# Interface replacements in a minibinder against a bacterial DUF4332 protein

The target is a bacterial DUF4332 domain-containing protein, possibly represented here by a single domain. Its binding site spans helices and loops and is rich in lysine and arginine, interspersed with histidine and glutamate.

Target sequence: MSNKITDIEGIGPAYSTKLAEVGIHTVEELLSKGASREGRNHLAQVTGLDEKRILKWVNMADLFRIKGIASQFAELLKASGVSTVKELQHRRADHLREKLMEVNAEKNLTKAIPSLSTVEDFIEQAKNLSPVISH

Starting binder, a helical protein of 79 residues: MIEFTEDELELVAEFREEYREYRALLDQPDDYSEETLRDIAVDKMLDFIEEKGRSDIDSDTLREMAILALRLVREEENQ

All structures and binding changes come from a structure prediction model's assessment of each interface, and none is measured. Each design is built on, and compared with, the best design so far.

## 1. Asp27Leu + Lys44Tyr + Arg63Ser

In the binder, loop residue Asp27 shares a backbone hydrogen bond with target His90 and touches Arg92. Lys44, in helix 2, bonds to the backbone of target Gly81, and Arg63, in helix 3, rests against target Arg37.

Per the model, these replacements probably impair recognition severely. No reliable binding arrangement emerges, so the responsible change cannot be identified.

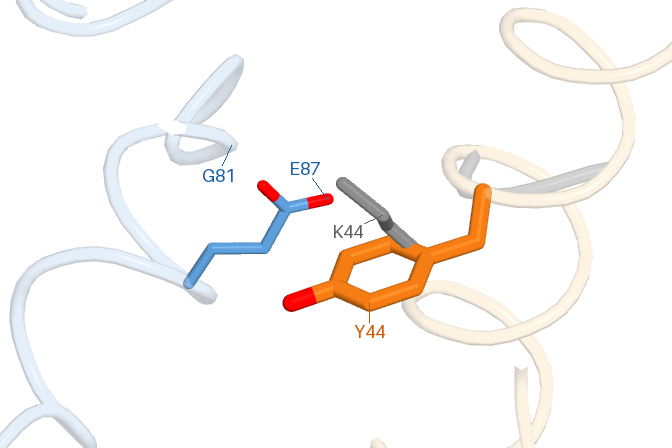
Lys44Tyr, overlaid on the earlier pose near target Gly81 and Glu87, with the old side chain gray, the new one orange and target residues blue. Here and below, any dashes link polar atoms that lie close in one sampled model; the discussion ignores those that don't recur across predictions.

## 2. Tyr32Phe + Ile40Leu + Glu50Ser

Binder loop residue Tyr32 touches and hydrogen-bonds to target His90. In helix 2, Ile40 contacts target Lys86 and Glu50 forms a salt bridge with target Lys56.

This variant is probably about as good a binder as the starting design, which is retained. Phe32 still touches His90, Leu40 also reaches target Glu87, and Ser50 hydrogen-bonds to Lys56. The tyrosine hydroxyl and the charge at position 50 appear dispensable, although offsetting effects are possible.

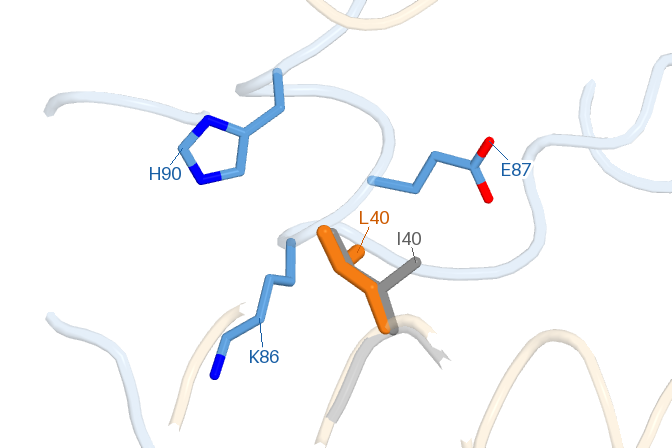
Ile40Leu with target Lys86, Glu87 and His90.

## 3. Leu25Asp + Asp39Tyr + Arg63Thr

Binder Leu25, in helix 1, lies against target Arg91. Asp39, in helix 2, forms a salt bridge with target Lys86 and a hydrogen bond with His135, while Arg63 meets target Arg37.

The variant shows much poorer predicted binding, and the model cannot place it with confidence. Tyrosine may be too bulky for position 39 and cannot keep its salt bridge, but the other replacements could also contribute.

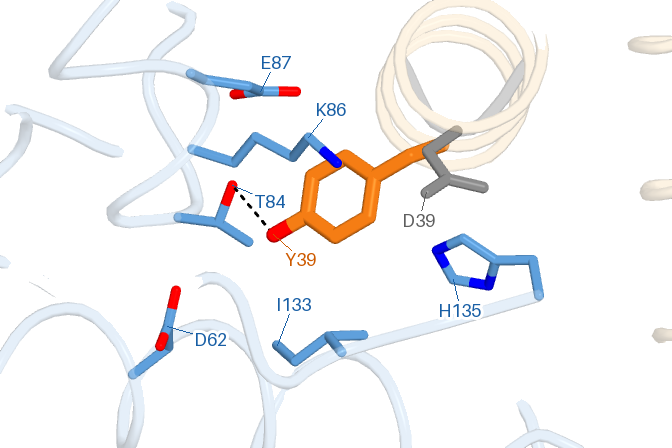
Asp39Tyr with target Thr84, Lys86, Ile133 and His135.

## 4. Asp27Asn + Asp43Leu

Binder Asp27 contacts target His90 and Arg92. Asp43, in helix 2, hydrogen-bonds to target Asn59 and His135, touches Thr84 and sits near the like charge of Glu87.

Per the model, the pair probably impairs recognition. Asn27 preserves the loop contacts, whereas Leu43 touches target Thr84, Glu87 and His135 without hydrogen bonding. A nonpolar side chain plausibly suits this polar patch poorly.

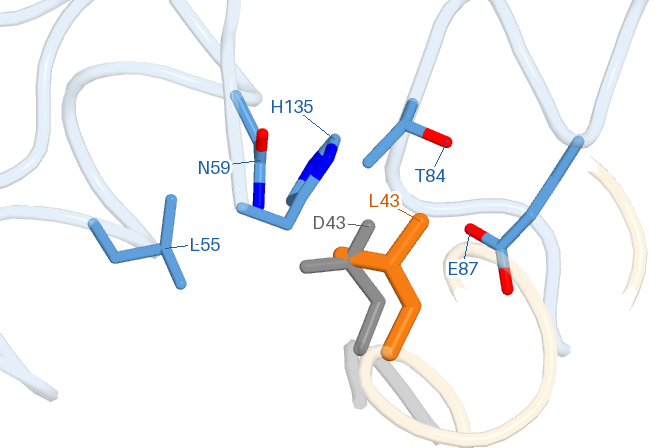
Asp43Leu with target Asn59, Thr84, Glu87 and His135.

## 5. Asp39Val + Asp60Trp + Arg63Asn

Binder Asp39 forms a salt bridge with target Lys86. In helix 3, Asp60 forms another with target Arg37, which Arg63 also touches.

Versus the best design so far, this variant is probably the weaker binder. Val39 stays against target Lys86 and His135, and Trp60 against Arg37, but neither can pair with a charge. Asn63 only grazes the target. The lost salt bridges are a likely cost.

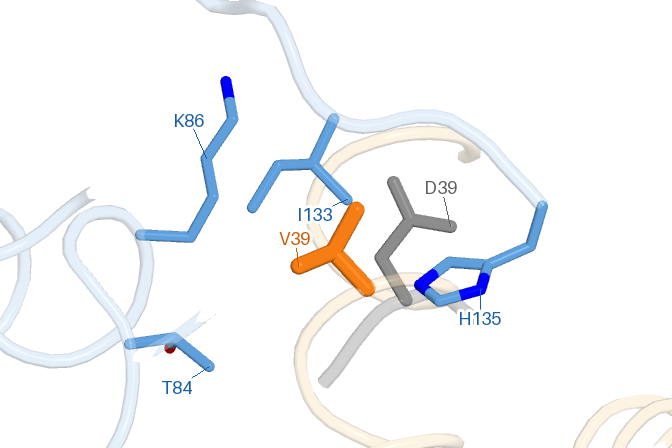
Asp39Val with target Thr84, Lys86, Ile133 and His135.

## 6. Asp39Asn + Asp47Glu

Binder Asp39 engages target Lys86 and His135. Farther along helix 2, Asp47 forms a salt bridge with target Lys56 and a hydrogen bond with Ser83.

The variant shows far poorer predicted binding, with no dependable docking position. Both changes are chemically modest: one removes a charge and the other lengthens an acid. This face of helix 2 may therefore need a precise fit.

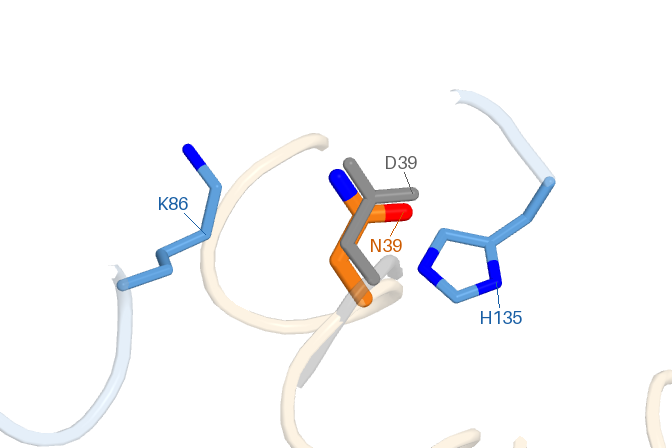
Asp39Asn with target Lys86 and His135.

## 7. Ser59Asp + Arg63Glu

In binder helix 3, Ser59 hydrogen-bonds to target Glu51, and Arg63 lies beside the similarly charged target Arg37.

Per the model, these replacements probably weaken recognition greatly. The binder's placement becomes uncertain. Asp59 might be repelled by target Asp50 and Glu51, and any attraction between Glu63 and Arg37 does not rescue the design.

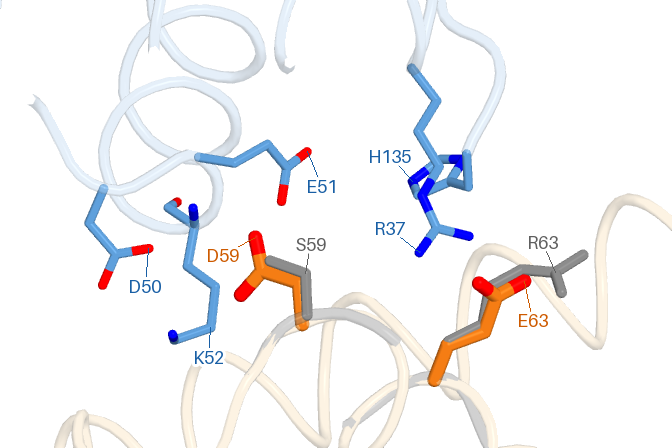
Ser59Asp + Arg63Glu, overlaid on the earlier pose near target Arg37, Asp50, Glu51 and Lys52.

## 8. Asp39Asn + Ser55Ala

Binder Asp39 pairs with target Lys86, and loop residue Ser55 bonds through its backbone to target Lys52.

Against the best design so far, this variant is probably much the weaker binder, and it has no well-defined pose. Alanine could keep a backbone bond, so suspicion falls on Asp39Asn, shared with design 6. Charge loss alone is an incomplete explanation, since the Val39 design still docks.

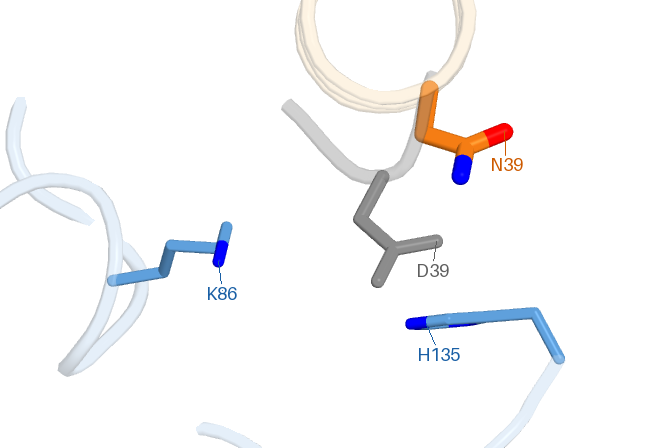
Asp39Asn beside target Lys86 and His135.

## 9. Leu26Gln + Glu50Asp + Ser59Asn

Binder loop residue Leu26 only brushes target His90 and Arg91. Glu50 pairs with target Lys56, and Ser59 bonds to target Glu51.

The variant shows much poorer predicted binding. Binder Asp50 keeps the salt bridge and binder Asn59 bonds to target Glu51 and Lys52, but Gln26 makes no lasting contact. Nearby, binder Asp27 and Tyr32 lose their hydrogen bonds to His90, and Leu25 leaves Arg91. Asp27 finds other partners, but this shift of the loop may explain the decline.

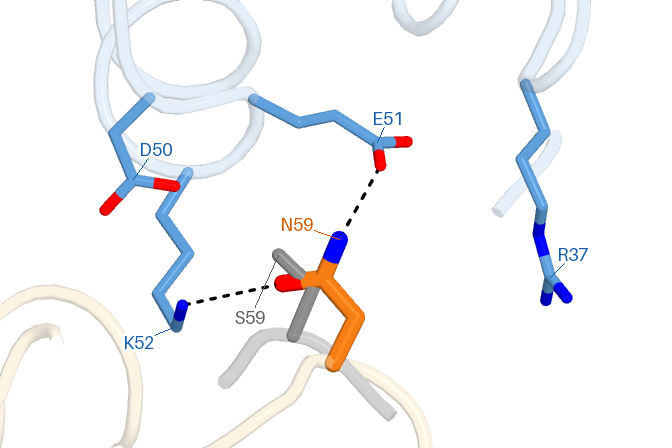
Ser59Asn with target Arg37, Asp50, Glu51 and Lys52.

## 10. Asp27Glu + Lys44Gln

Binder Asp27 contacts target His90 and Arg92, and Lys44 hydrogen-bonds to the backbone of target Gly81.

Per the model, this pair probably impairs recognition severely, leaving no trustworthy complex. As in design 1, position 44 loses a positive charge near target Glu87. That may matter, but both designs also alter position 27.

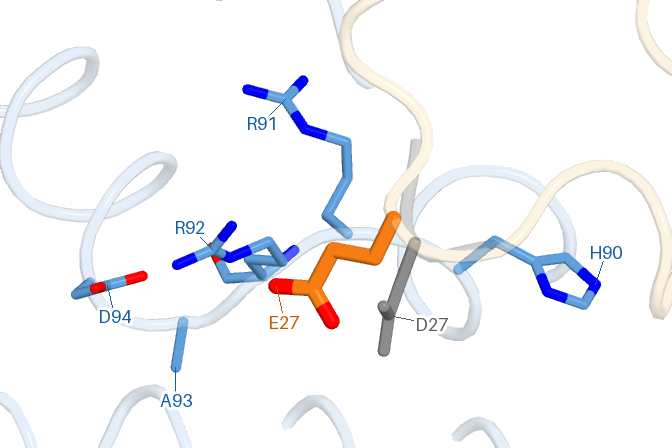
Asp27Glu, overlaid on the earlier pose near target His90, Arg91, Arg92 and Asp94.

## 11. Ile40Phe + Ser55Asp

Binder Ile40 touches target Lys86, and the backbone of Ser55 bonds to target Lys52.

Versus the best design so far, this variant is probably the stronger binder, and both replacements are carried forward. Phe40 spreads across target Lys86, Glu87 and His90. Asp55 keeps the backbone bond and adds a salt bridge with target Arg53, while binder Glu50 gains one with target Lys78. Broader packing and better charge pairing could each contribute.

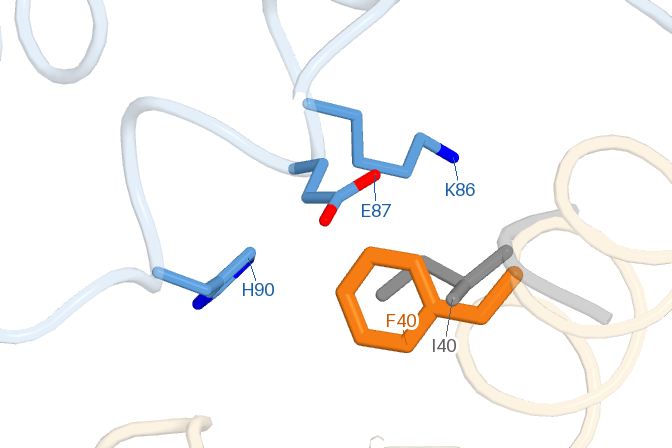
Ile40Phe with target Lys86, Glu87 and His90.

## 12. Asp43Asn + Lys44Arg + Ser59Met

Binder Asp43 bonds to target Asn59 and His135. Lys44 bonds to target Gly81 and now pairs with Glu87, though near the like charge of Arg91. Ser59 bonds to target Asp50, Glu51 and the Lys52 backbone.

The variant shows better predicted binding and becomes the best design so far, with all three replacements carried forward. Asn43 keeps the bond to target Asn59. Arg44 retains the Glu87 salt bridge, touches Gly81 and bonds to Ser83. Met59 lies along target Glu51, Lys52 and Leu55. Arginine's wider hydrogen-bonding reach and methionine's flexible nonpolar chain may both help, but neither is isolated.

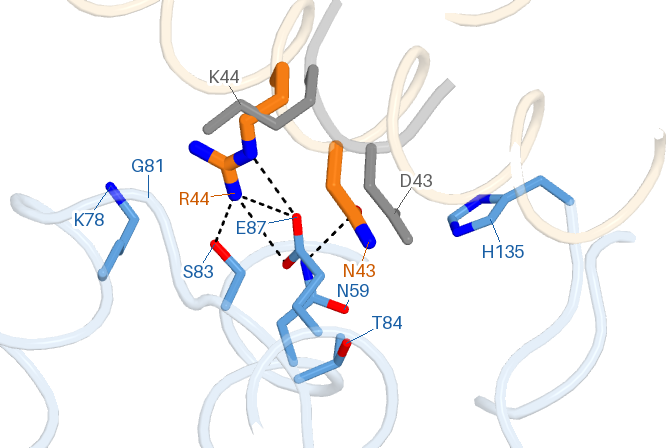
Asp43Asn + Lys44Arg with target Asn59, Gly81, Ser83, Glu87 and His135.

## 13. Tyr22Arg + Leu26Tyr + Arg63Asn

Binder Tyr22, in helix 1, touches target Gly81 and bonds to Glu87. Leu26 lightly contacts target His90 through Arg92, and Arg63 rests against target Arg37.

Per the model, these replacements probably impair recognition. Arg22 finds no consistent partner, Tyr26 leans on target Arg91, and Asn63 only skims Arg37. Binder Leu25 loses Arg91 and Asp27 loses its bonds to His90. As in design 9, replacing Leu26 coincides with a disturbed loop, a possible cause.

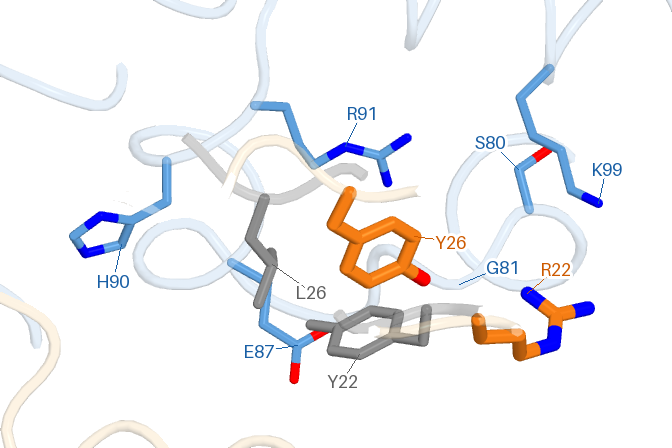
Tyr22Arg + Leu26Tyr with target Gly81, Glu87, His90 and Arg91.

## 14. Asn43Asp + Asp47Gln

Binder Asn43 bonds to target Asn59. Asp47 now forms a salt bridge with target Lys78 and still bonds to Ser83.

Compared with the best design so far, this variant is probably the weaker binder. Asp43 regains the bond to target His135 but puts negative charge near Glu87. Gln47 touches Lys78 without the salt bridge or the Ser83 bond. Either change could account for the decline.

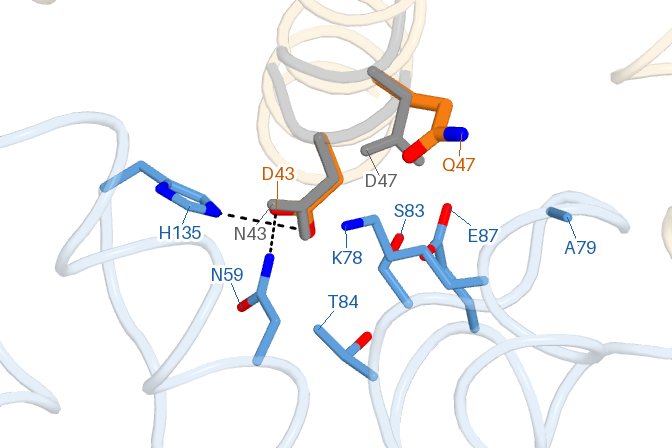
Asn43Asp + Asp47Gln with target Asn59, Lys78, Ser83, Glu87 and His135.

## 15. Glu50Ile + Arg63Leu

Binder Glu50 forms salt bridges with target Lys56 and Lys78, and Arg63 contacts target Arg37.

The variant shows essentially unchanged predicted binding and is not carried forward. Ile50 still lies against Lys56, while Leu63 makes only glancing contacts. As in design 2, the charge at position 50 seems optional, although relief of the repulsion between the arginines could mask a cost.

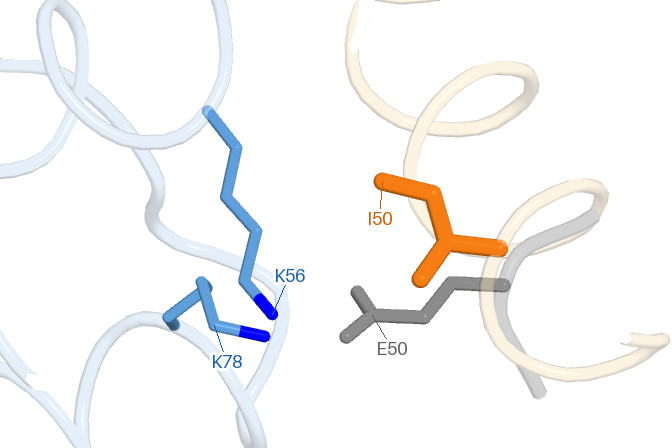
Glu50Ile with target Lys56 and Lys78.

## 16. Leu25Ser + Tyr32Leu

Binder Leu25 lies against target Arg91 and Lys99, and Tyr32 against target His90.

Per the model, the pair probably leaves recognition intact, and the best design so far stands. Ser25 bonds to Arg91 through its backbone, and Leu32 maintains the His90 contact. Position 32 apparently needs no aromatic ring, and the backbone bond may compensate for lost packing at position 25.

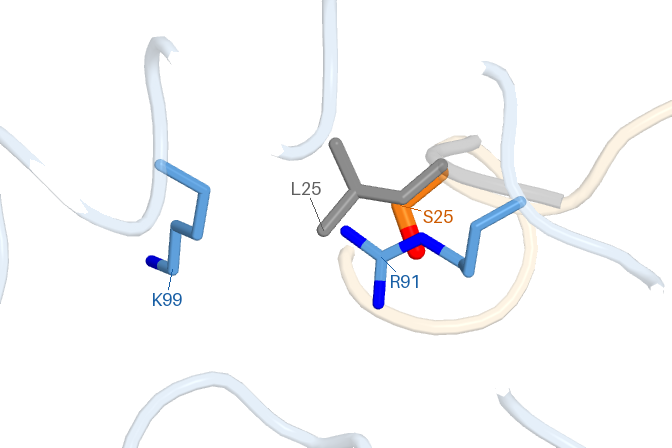
Leu25Ser with target Arg91 and Lys99.

## 17. Leu25His + Phe40Asn + Arg44Phe

Binder Leu25 contacts target Arg91 and Lys99. Phe40 covers target Lys86, Glu87 and His90, and Arg44 engages target Gly81, Ser83 and Glu87.

Versus the best design so far, this variant is probably the weaker binder. His25 and Asn40 make only marginal contacts, Phe44 makes no persistent one, and binder Asp27 shifts from His90 to target Arg91 and Arg92. Losing both packing and charge pairing around Glu87 is a likely reason.

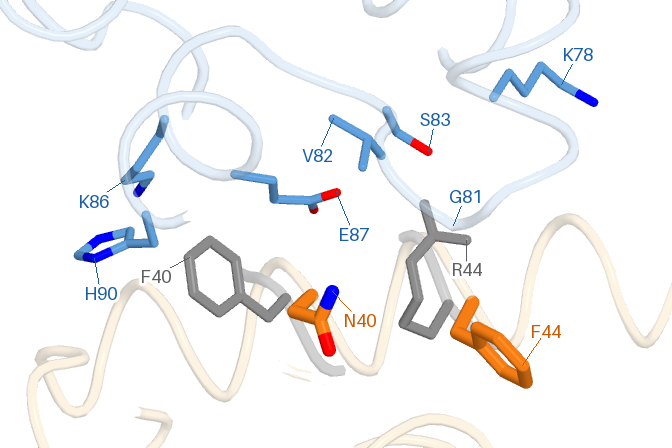
Phe40Asn + Arg44Phe with target Gly81, Ser83, Lys86, Glu87 and His90.

## What the target wants from a binder

Design 12 is the best overall, carrying Ile40Phe + Asp43Asn + Lys44Arg + Ser55Asp + Ser59Met. Its interface is modelled with confidence, and its predicted binding is far better than that of the starting design.

Final sequence: MIEFTEDELELVAEFREEYREYRALLDQPDDYSEETLRDFAVNRMLDFIEEKGRDDIDMDTLREMAILALRLVREEENQ

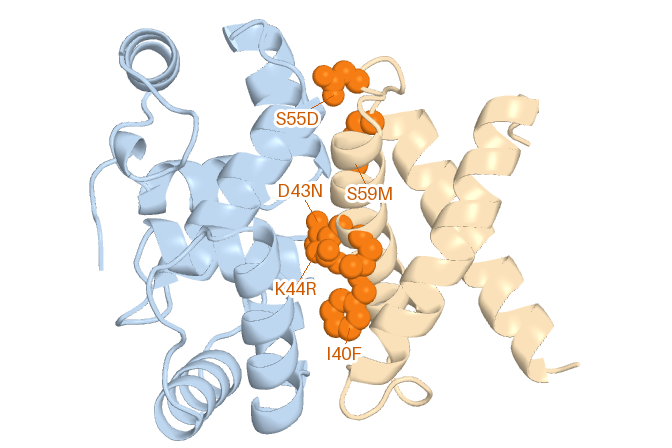
The final complex, with the target pale blue, the binder pale orange and side chains that differ from the start as orange spheres.

Because replacements are made in groups, the preferences at single positions are inferences. The predictions favor an interface centered on binder helix 2, with aspartates at 39 and 47 facing target Lys86 and Lys78. They also favor a large nonpolar group at 40 over target Lys86, Glu87 and His90, a neutral hydrogen-bonding residue at 43 for target Asn59, and arginine at 44 for target Ser83 and Glu87. Binder Leu46, never varied, adds packing against target Lys52, Leu55 and Lys56.

On one flank, the predictions favor keeping binder Tyr22 and Leu26, with the Asp27 backbone bonded to target His90. On the other, they favor aspartate at 55, whose Arg53 salt bridge is absent from the final model, methionine at 59 along target Glu51 through Leu55, and Asp60 paired with target Arg37. Binder positions 32 and 50 appear tolerant, and 25 and 63 accept at least serine and leucine, respectively.

The predictions disfavor designs that replace binder Asp39 or Asp47, remove the positive charge at 44, put leucine at 43 or aspartate or asparagine at 59, or break the backbone bond to target His90.